User: How does this 63-residue minibinder sit on its target, a probable nicotinate-nucleotide adenylyltransferase from the Cyanobacteriota/Melainabacteria group?

Target: MIFHYATKTGPIESGGCSMTQKLALLGGTFDPVHIGHLCMAEWVQQSLDLDRVLFVPAAVPPHKAHMITPAAQRLEMLQLAIAGNPGFEISQIELQREGPSYTLHTLQAMRQLLPVAELWWVIGLDSLLSLHSWYGYEQFPNYARLAVIPRPGALSLGADLDSYLASRLPAFVGHLDWVEMPRLEIASSAIRARLTQGLSCRYLLPPPVWEYLLAQGLYGARR

Starting design: MSLYEWLDQVNPYDFQLDEKLIEEIVENQKEKGPLDPGKSNEELLEELRESLEEFLEILKKNQ

Predicted structure:
């Protein structure tokens, strides 16, 4: 489904235009950010004719902080990855919050910061299938639409998929947009494992992120 | 491993549910969010299993 797009407006809506900004929120740990994340953001922005995509890096529970790259380094890699693309931004809203990271709270906080924006939360089909177990999931449509990236071939399931979604997620009927994109089998966990083994991930990451990884020795990366 | 990362590894055409892996995913998600902390582990496990089984049946039906 395609929504009517809005003309981009400035912070004070100069020129007397009251057109609503359209923004996607792409959550993740980004440990590290990779080409798959950037492709998701690009396809979502273009397919839905959105003004911007905000990358929303996740906070880390304190007792697991040693298992995940510090937020400062994840932010640096994100900044390097999106440099030069005026359509991509980073929101630190989850990093600035204590406690568990519930998506409902992120959506509520974003609505307070951007009272008139149209928001899309980006997820894959697999996450959509478990969405009914998420804290406060019935309230999500009050704040955002879903931009859902299907697995290849999933949309060909047709009426069976539609019936499943209508039964399990009735609140999201009419609030979900499919965004097809090329299948990219890139995962941050696979990148981390490969680097730990001393193998290269040079072209799975933007060049500045790759160079940063090497300079910092992240994940065991070696020149 | 997050539920998101685990689902990316699942082969929907030749998948067999591994109860121990599902339990690990549920426990991980309760620590981080976004899963509902008001539901017991048993409720979350059943909901996830039921959802995955239904989706796998849809895939099998349409092969």

Advisor: All structures and binding effects here are computed predictions, not measurements. The binder's third helix lays Phe55 and Ile58 on a largely hydrophobic target patch including Leu125, Leu129, Leu157 and Tyr164. The preceding loop makes backbone hydrogen bonds with target Ser133 and Tyr135. The first helix touches target Asp126 and Arg151, while the second reaches target His63 and Lys64.

User: True or false: Asn28→Glu + Glu31→Ala + Pro34→Met would cost the binder some predicted binding.

Advisor: False; predicted binding improves, making this the best design so far. Met34 keeps proline's contacts with target Trp134 and Tyr135. Ala31 packs against target Lys64, replacing a salt bridge, and Glu28 approaches the like charge of target Asp126. Neither looks helpful, but the binder shifts, bringing its Leu3 and Tyr4 onto target Leu125. That may explain the gain, though no single substitution can be credited.

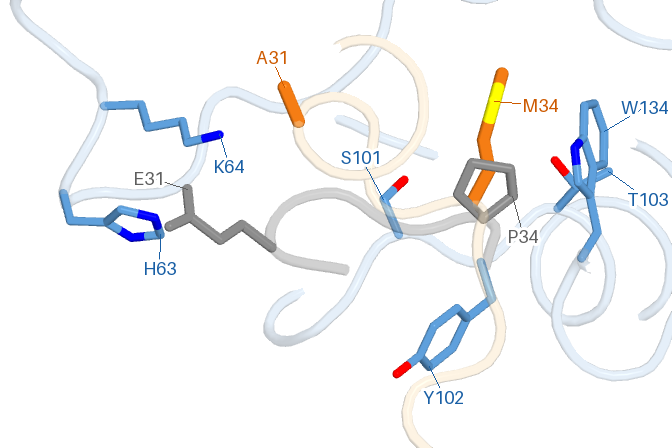
Pro34→Met and Glu31→Ala, with old side chains gray, new ones orange, and target residues including Lys64 and Trp134 blue. Throughout, dashed lines are the polar contacts of just the one model drawn; the text goes by what most predictions agree on, which may be fewer bonds.

User: Does the Glu57→Lys mutant lose affinity?

Advisor: No, predicted affinity is about the same, and the substitution is not kept. Neither side chain touches the target consistently, which probably explains why the charge reversal is tolerated.

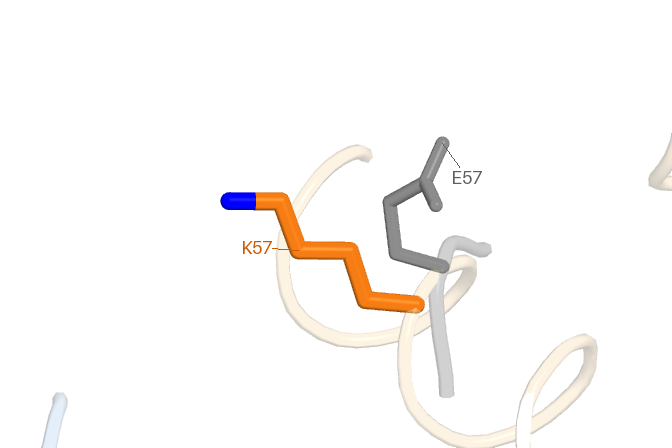
Glu57→Lys, with no target residue close enough to draw.

User: Is Gly33→Leu + Asp36→Leu + Ser51→Gly a better binder than the best design so far?

Advisor: No, it is predicted to be far poorer, with no reliable placement on the target. In the loop, Gly33 grazed target Ser101 and Tyr102, and Asp36 contacted target Ser133 and Tyr135. Ser51 hydrogen-bonded to the target's Leu129 backbone and Tyr164. Leucines may distort the loop, and glycine may loosen the third helix, but these effects cannot be separated.

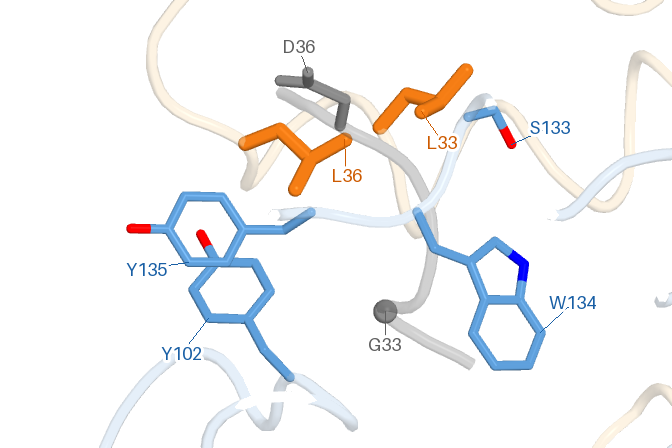
Asp36→Leu and Gly33→Leu beside target Tyr102, Ser133, Trp134 and Tyr135.

User: Is complex formation favored or disfavored by Leu35→Phe?

Advisor: Favored, according to the prediction, so it is carried forward. In the binder's loop, leucine rested against target Ser133, whereas phenylalanine also reaches target Ser130 and Trp134. The broader ring seems to cover this surface better.

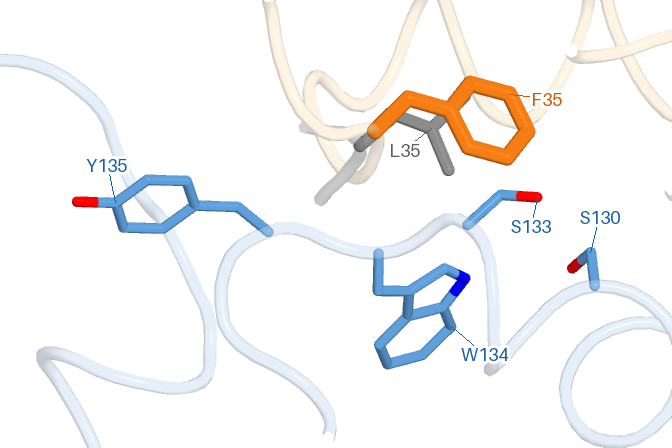
Leu35→Phe beside target Ser130, Ser133 and Trp134.

User: Is Glu54→Phe + Leu59→Asp predicted to be the better binder here?

Advisor: No, it is predicted to be far worse, and its bound position is uncertain. Glu54, in the third helix, had a salt bridge to target Arg168 and a hydrogen bond to target Ser167, which a phenylalanine side chain cannot supply. Leu59 lightly touched target Leu157, a hydrophobic neighbor that may suit aspartate poorly. Either change could be responsible.

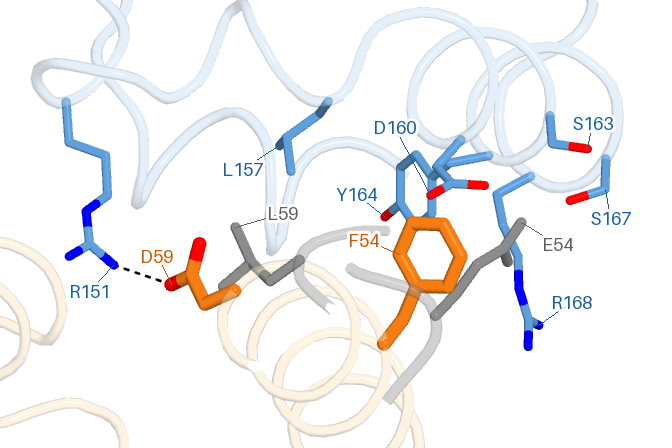
Glu54→Phe and Leu59→Asp with target Leu157, Asp160, Ser167 and Arg168.

User: True or false: Pro37→Tyr + Leu59→Glu would weaken predicted binding.

Advisor: True; predicted binding drops sharply, and no dependable arrangement emerges. Pro37 lay against target Tyr102 and Tyr135 and may have stiffened the binder's loop. An acid at binder position 59 again accompanies a large loss, perhaps through repulsion from target Asp160, but neither mutant isolates it.

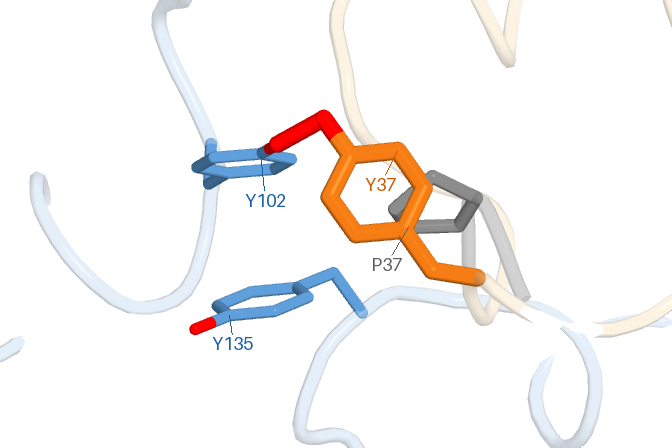
Pro37→Tyr beside target Tyr102 and Tyr135.

User: Does Phe55→Val lose affinity for the target?

Advisor: Yes, predicted affinity falls greatly, and the binder cannot be placed reliably. Phe55 reached from the third helix to target Leu125 and Leu129. Valine is hydrophobic too, but probably too short to fill that space, and it is less suited to helices.

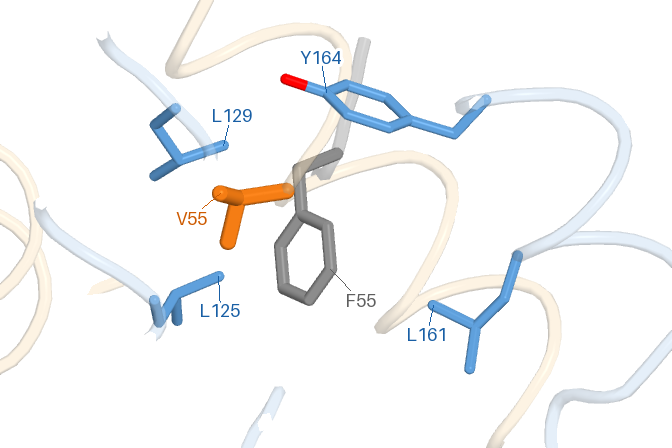
Phe55→Val, overlaid on the earlier design's pose, with target Leu125, Leu129, Leu161 and Tyr164.

User: Does the Leu44→Asn version bind better than the best design so far?

Advisor: No, it is expected to bind far worse, with no well-defined complex. Leu44 only brushed target Ser133, so its target contacts do not explain the loss. It may instead support the third helix within the binder's own fold.

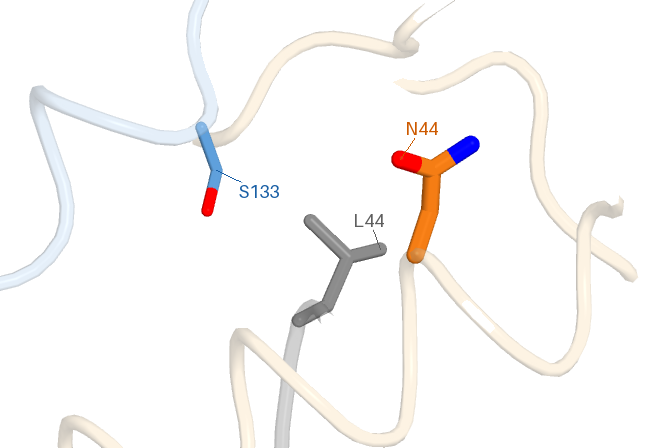
Leu44→Asn beside target Ser133.

User: Does Phe15→Pro favor or disfavor complex formation?

Advisor: It is predicted to favor it, and is kept. Neither residue in this loop holds a contact with the target. Elsewhere, binder Leu7 gains packing against target Arg151, while binder Phe35 loses it with target Ser130. Proline might restrain the loop, but the contacts give no clear reason.

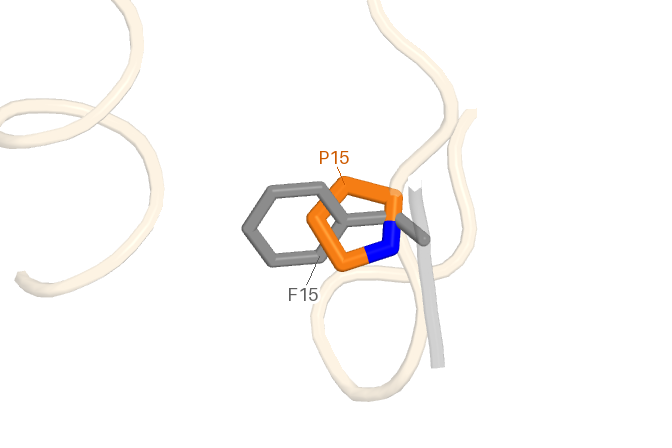
Phe15→Pro, with no target residue near enough to show.

User: Is Tyr4→Trp + Lys61→Met predicted to be the better binder?

Advisor: No, it is predicted to be worse. Tyr4, in the first helix, hydrogen-bonded to the target backbone at Leu125 and Ile149. Tryptophan keeps much of the packing but loses those bonds, plausibly because it lacks the hydroxyl. Binder position 61 only skims target Asp160 either way, so Trp4 is the likelier, though unproven, cause.

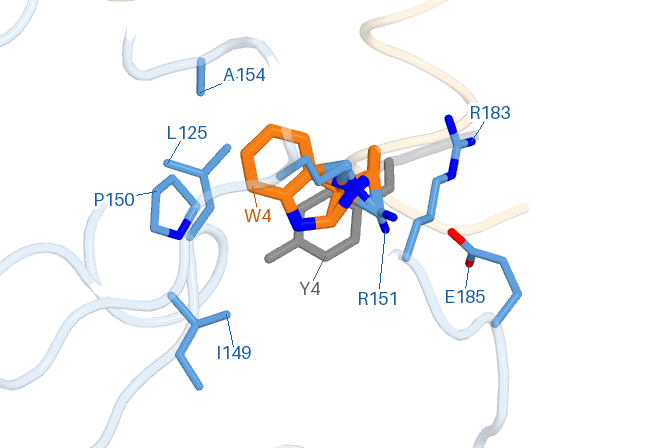
Tyr4→Trp among target Leu125, Ile149, Pro150 and Arg151.

User: True or false: Pro12→Leu + Asn41→Arg would cost some predicted binding.

Advisor: False; it gains predicted binding and becomes the best design so far. Neither the loop position 12 nor the third-helix position 41 engages the target steadily, before or after. Binder Tyr4 now meets target Pro152, and binder Phe35 regains target Ser130, so the benefit may be indirect.

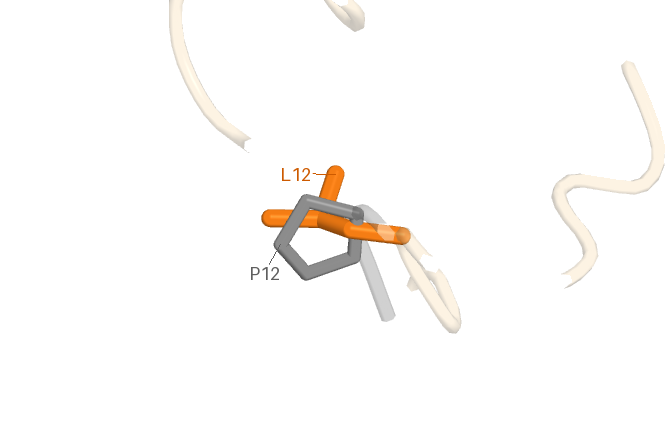
Pro12→Leu, with no target residue within drawing distance.

User: Does the Leu7→Met + Glu54→Ala mutant lose affinity?

Advisor: Yes, the predicted loss is large. Met7 sits more closely against target Leu125 and Arg151 than leucine did. Ala54 still touches target Tyr164 but gives up the hydrogen bond to target Ser167 and the salt bridge to target Arg168. This again suggests that Glu54 matters, though it has not changed alone.

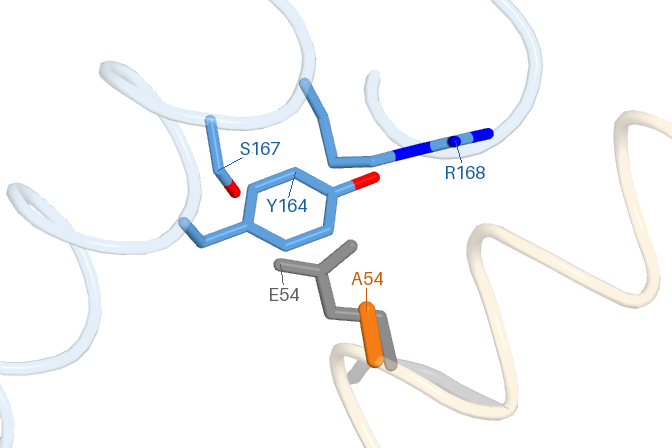
Glu54→Ala beside target Tyr164, Ser167 and Arg168.

User: Would Asp8→Trp + Glu50→Tyr make a better binder than the best design so far?

Advisor: No, the prediction is far poorer. Asp8, in the first helix, formed salt bridges with target Arg151 and Arg183, whereas tryptophan lies against target Ala154 and Leu155. Tyr50 leans on target Arg168, which glutamate hardly reached. The added packing apparently cannot replace the charge pairing.

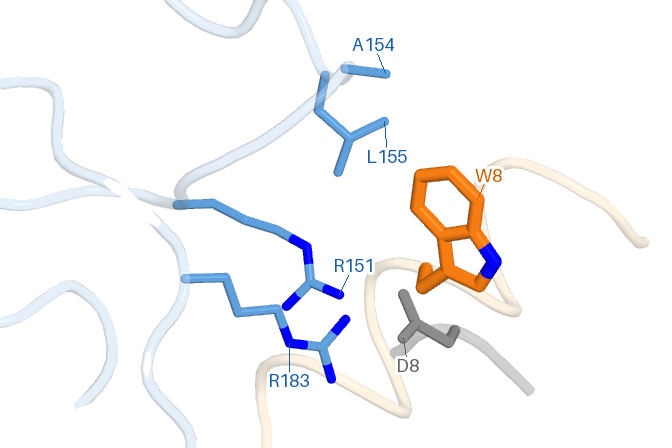
Asp8→Trp with target Arg151, Ala154, Leu155 and Arg183.

User: Is complex formation favored or disfavored by Ile25→Asn + Phe35→Ile + Asn62→Ala?

Advisor: Strongly disfavored in the prediction. Asn25, in the second helix, loses most of isoleucine's contact with target Asp126. Ile35 retains only target Ser133, like the earlier leucine. Ala62 still meets target Leu157 but loses the hydrogen bond to target Asp160. Each loss could contribute.

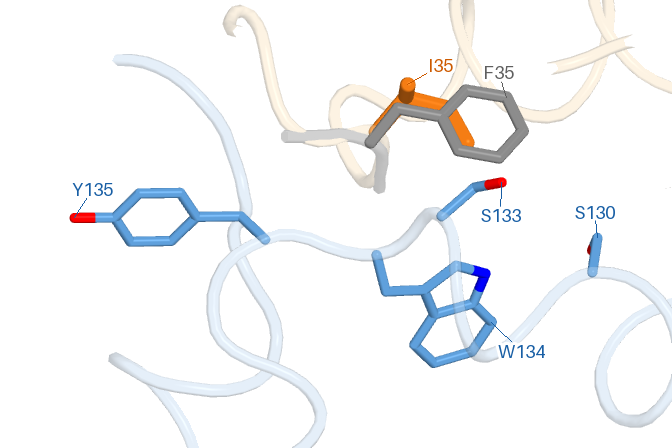
Phe35→Ile beside target Ser130, Ser133 and Trp134.

User: Is Tyr13→Asn + Lys32→Met predicted to bind better?

Advisor: Yes, it is predicted to bind better, and both substitutions are kept. Lys32, in the second helix, only grazed target Thr29 and Ser101, while methionine settles against target Gly28, Thr29 and Ala58. An uncharged chain plausibly suits these small residues. Loop position 13 has no lasting target contact, though it could help indirectly.

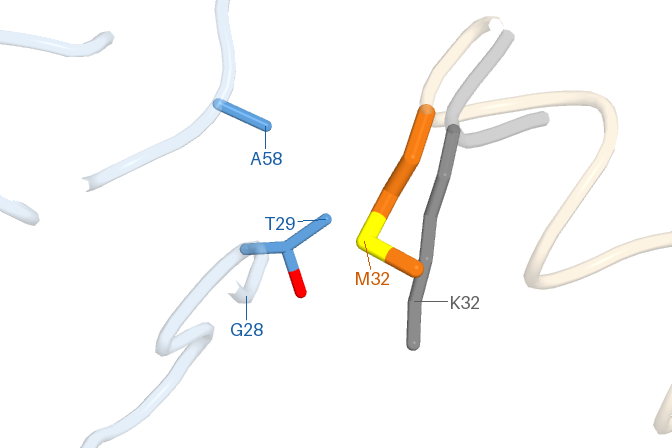
Lys32→Met beside target Gly28, Thr29 and Ala58.

User: True or false: Ala31→Arg + Pro37→Leu + Glu50→Gln would reduce predicted binding.

Advisor: True; predicted binding falls, so none is kept. Binder Arg31, replacing a lightly engaged alanine, forms a salt bridge with target Asp31 but nears the like charge of target Arg192. Leu37 exchanges proline's contact with target Tyr135 for target Pro100 and a backbone hydrogen bond to target Tyr102. Gln50, like glutamate, scarcely reaches target Arg168. Repulsion or the altered loop may outweigh the gains.

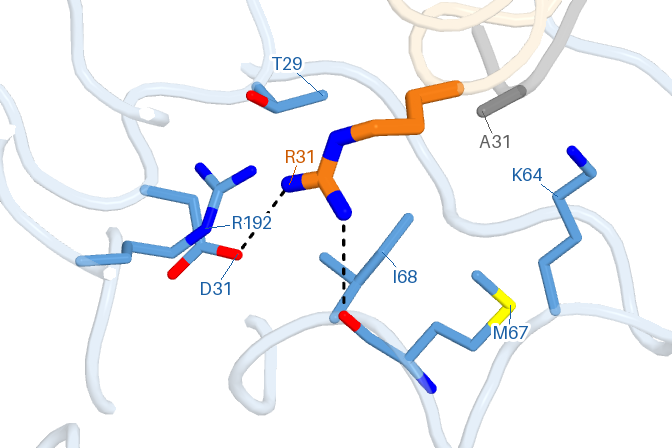
Binder Ala31→Arg with target Asp31, Lys64, Ile68 and Arg192.

User: Which design is best overall?

Advisor: The best is predicted to bind far better than the start and carries Pro12→Leu + Tyr13→Asn + Phe15→Pro + Asn28→Glu + Glu31→Ala + Lys32→Met + Pro34→Met + Leu35→Phe + Asn41→Arg.

Final design: MSLYEWLDQVNLNDPQLDEKLIEEIVEEQKAMGMFDPGKSREELLEELRESLEEFLEILKKNQ

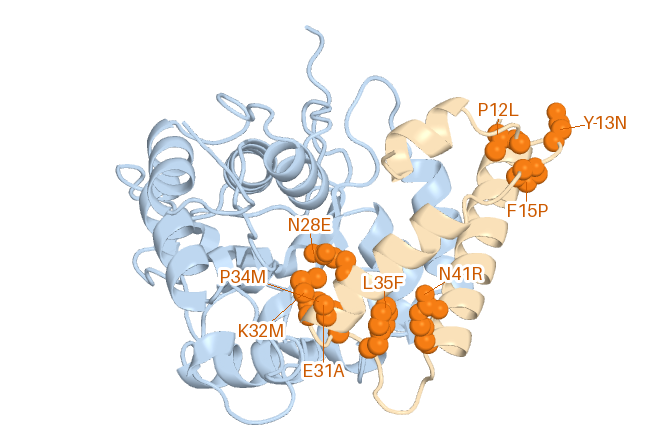
The final complex, with the target pale blue, the binder pale orange, and side chains that differ from the start as orange spheres.

User: What does this target want from a binder?

Advisor: The predictions favor aromatic packing flanked by matched polar contacts. The clearest evidence, from single substitutions, supports binder Phe55 against target Leu125 and Leu129, binder Phe35 against target Ser133 and Trp134, and binder Leu44, possibly for the fold.

Combined substitutions suggest keeping the binder's Tyr4 for hydrogen bonding to the target backbone, its acidic Asp8 for target Arg151 and Arg183, and its Glu54 for target Arg168. They also point to an uncharged Met32 near target Thr29 and Ala58, and to Pro37 against target Tyr102 and Tyr135.

The predictions argue against shrinking the phenylalanines or making binder position 44 polar and, less certainly, against putting an acid at binder position 59 or trading the salt bridges to the target's arginines for hydrophobic bulk.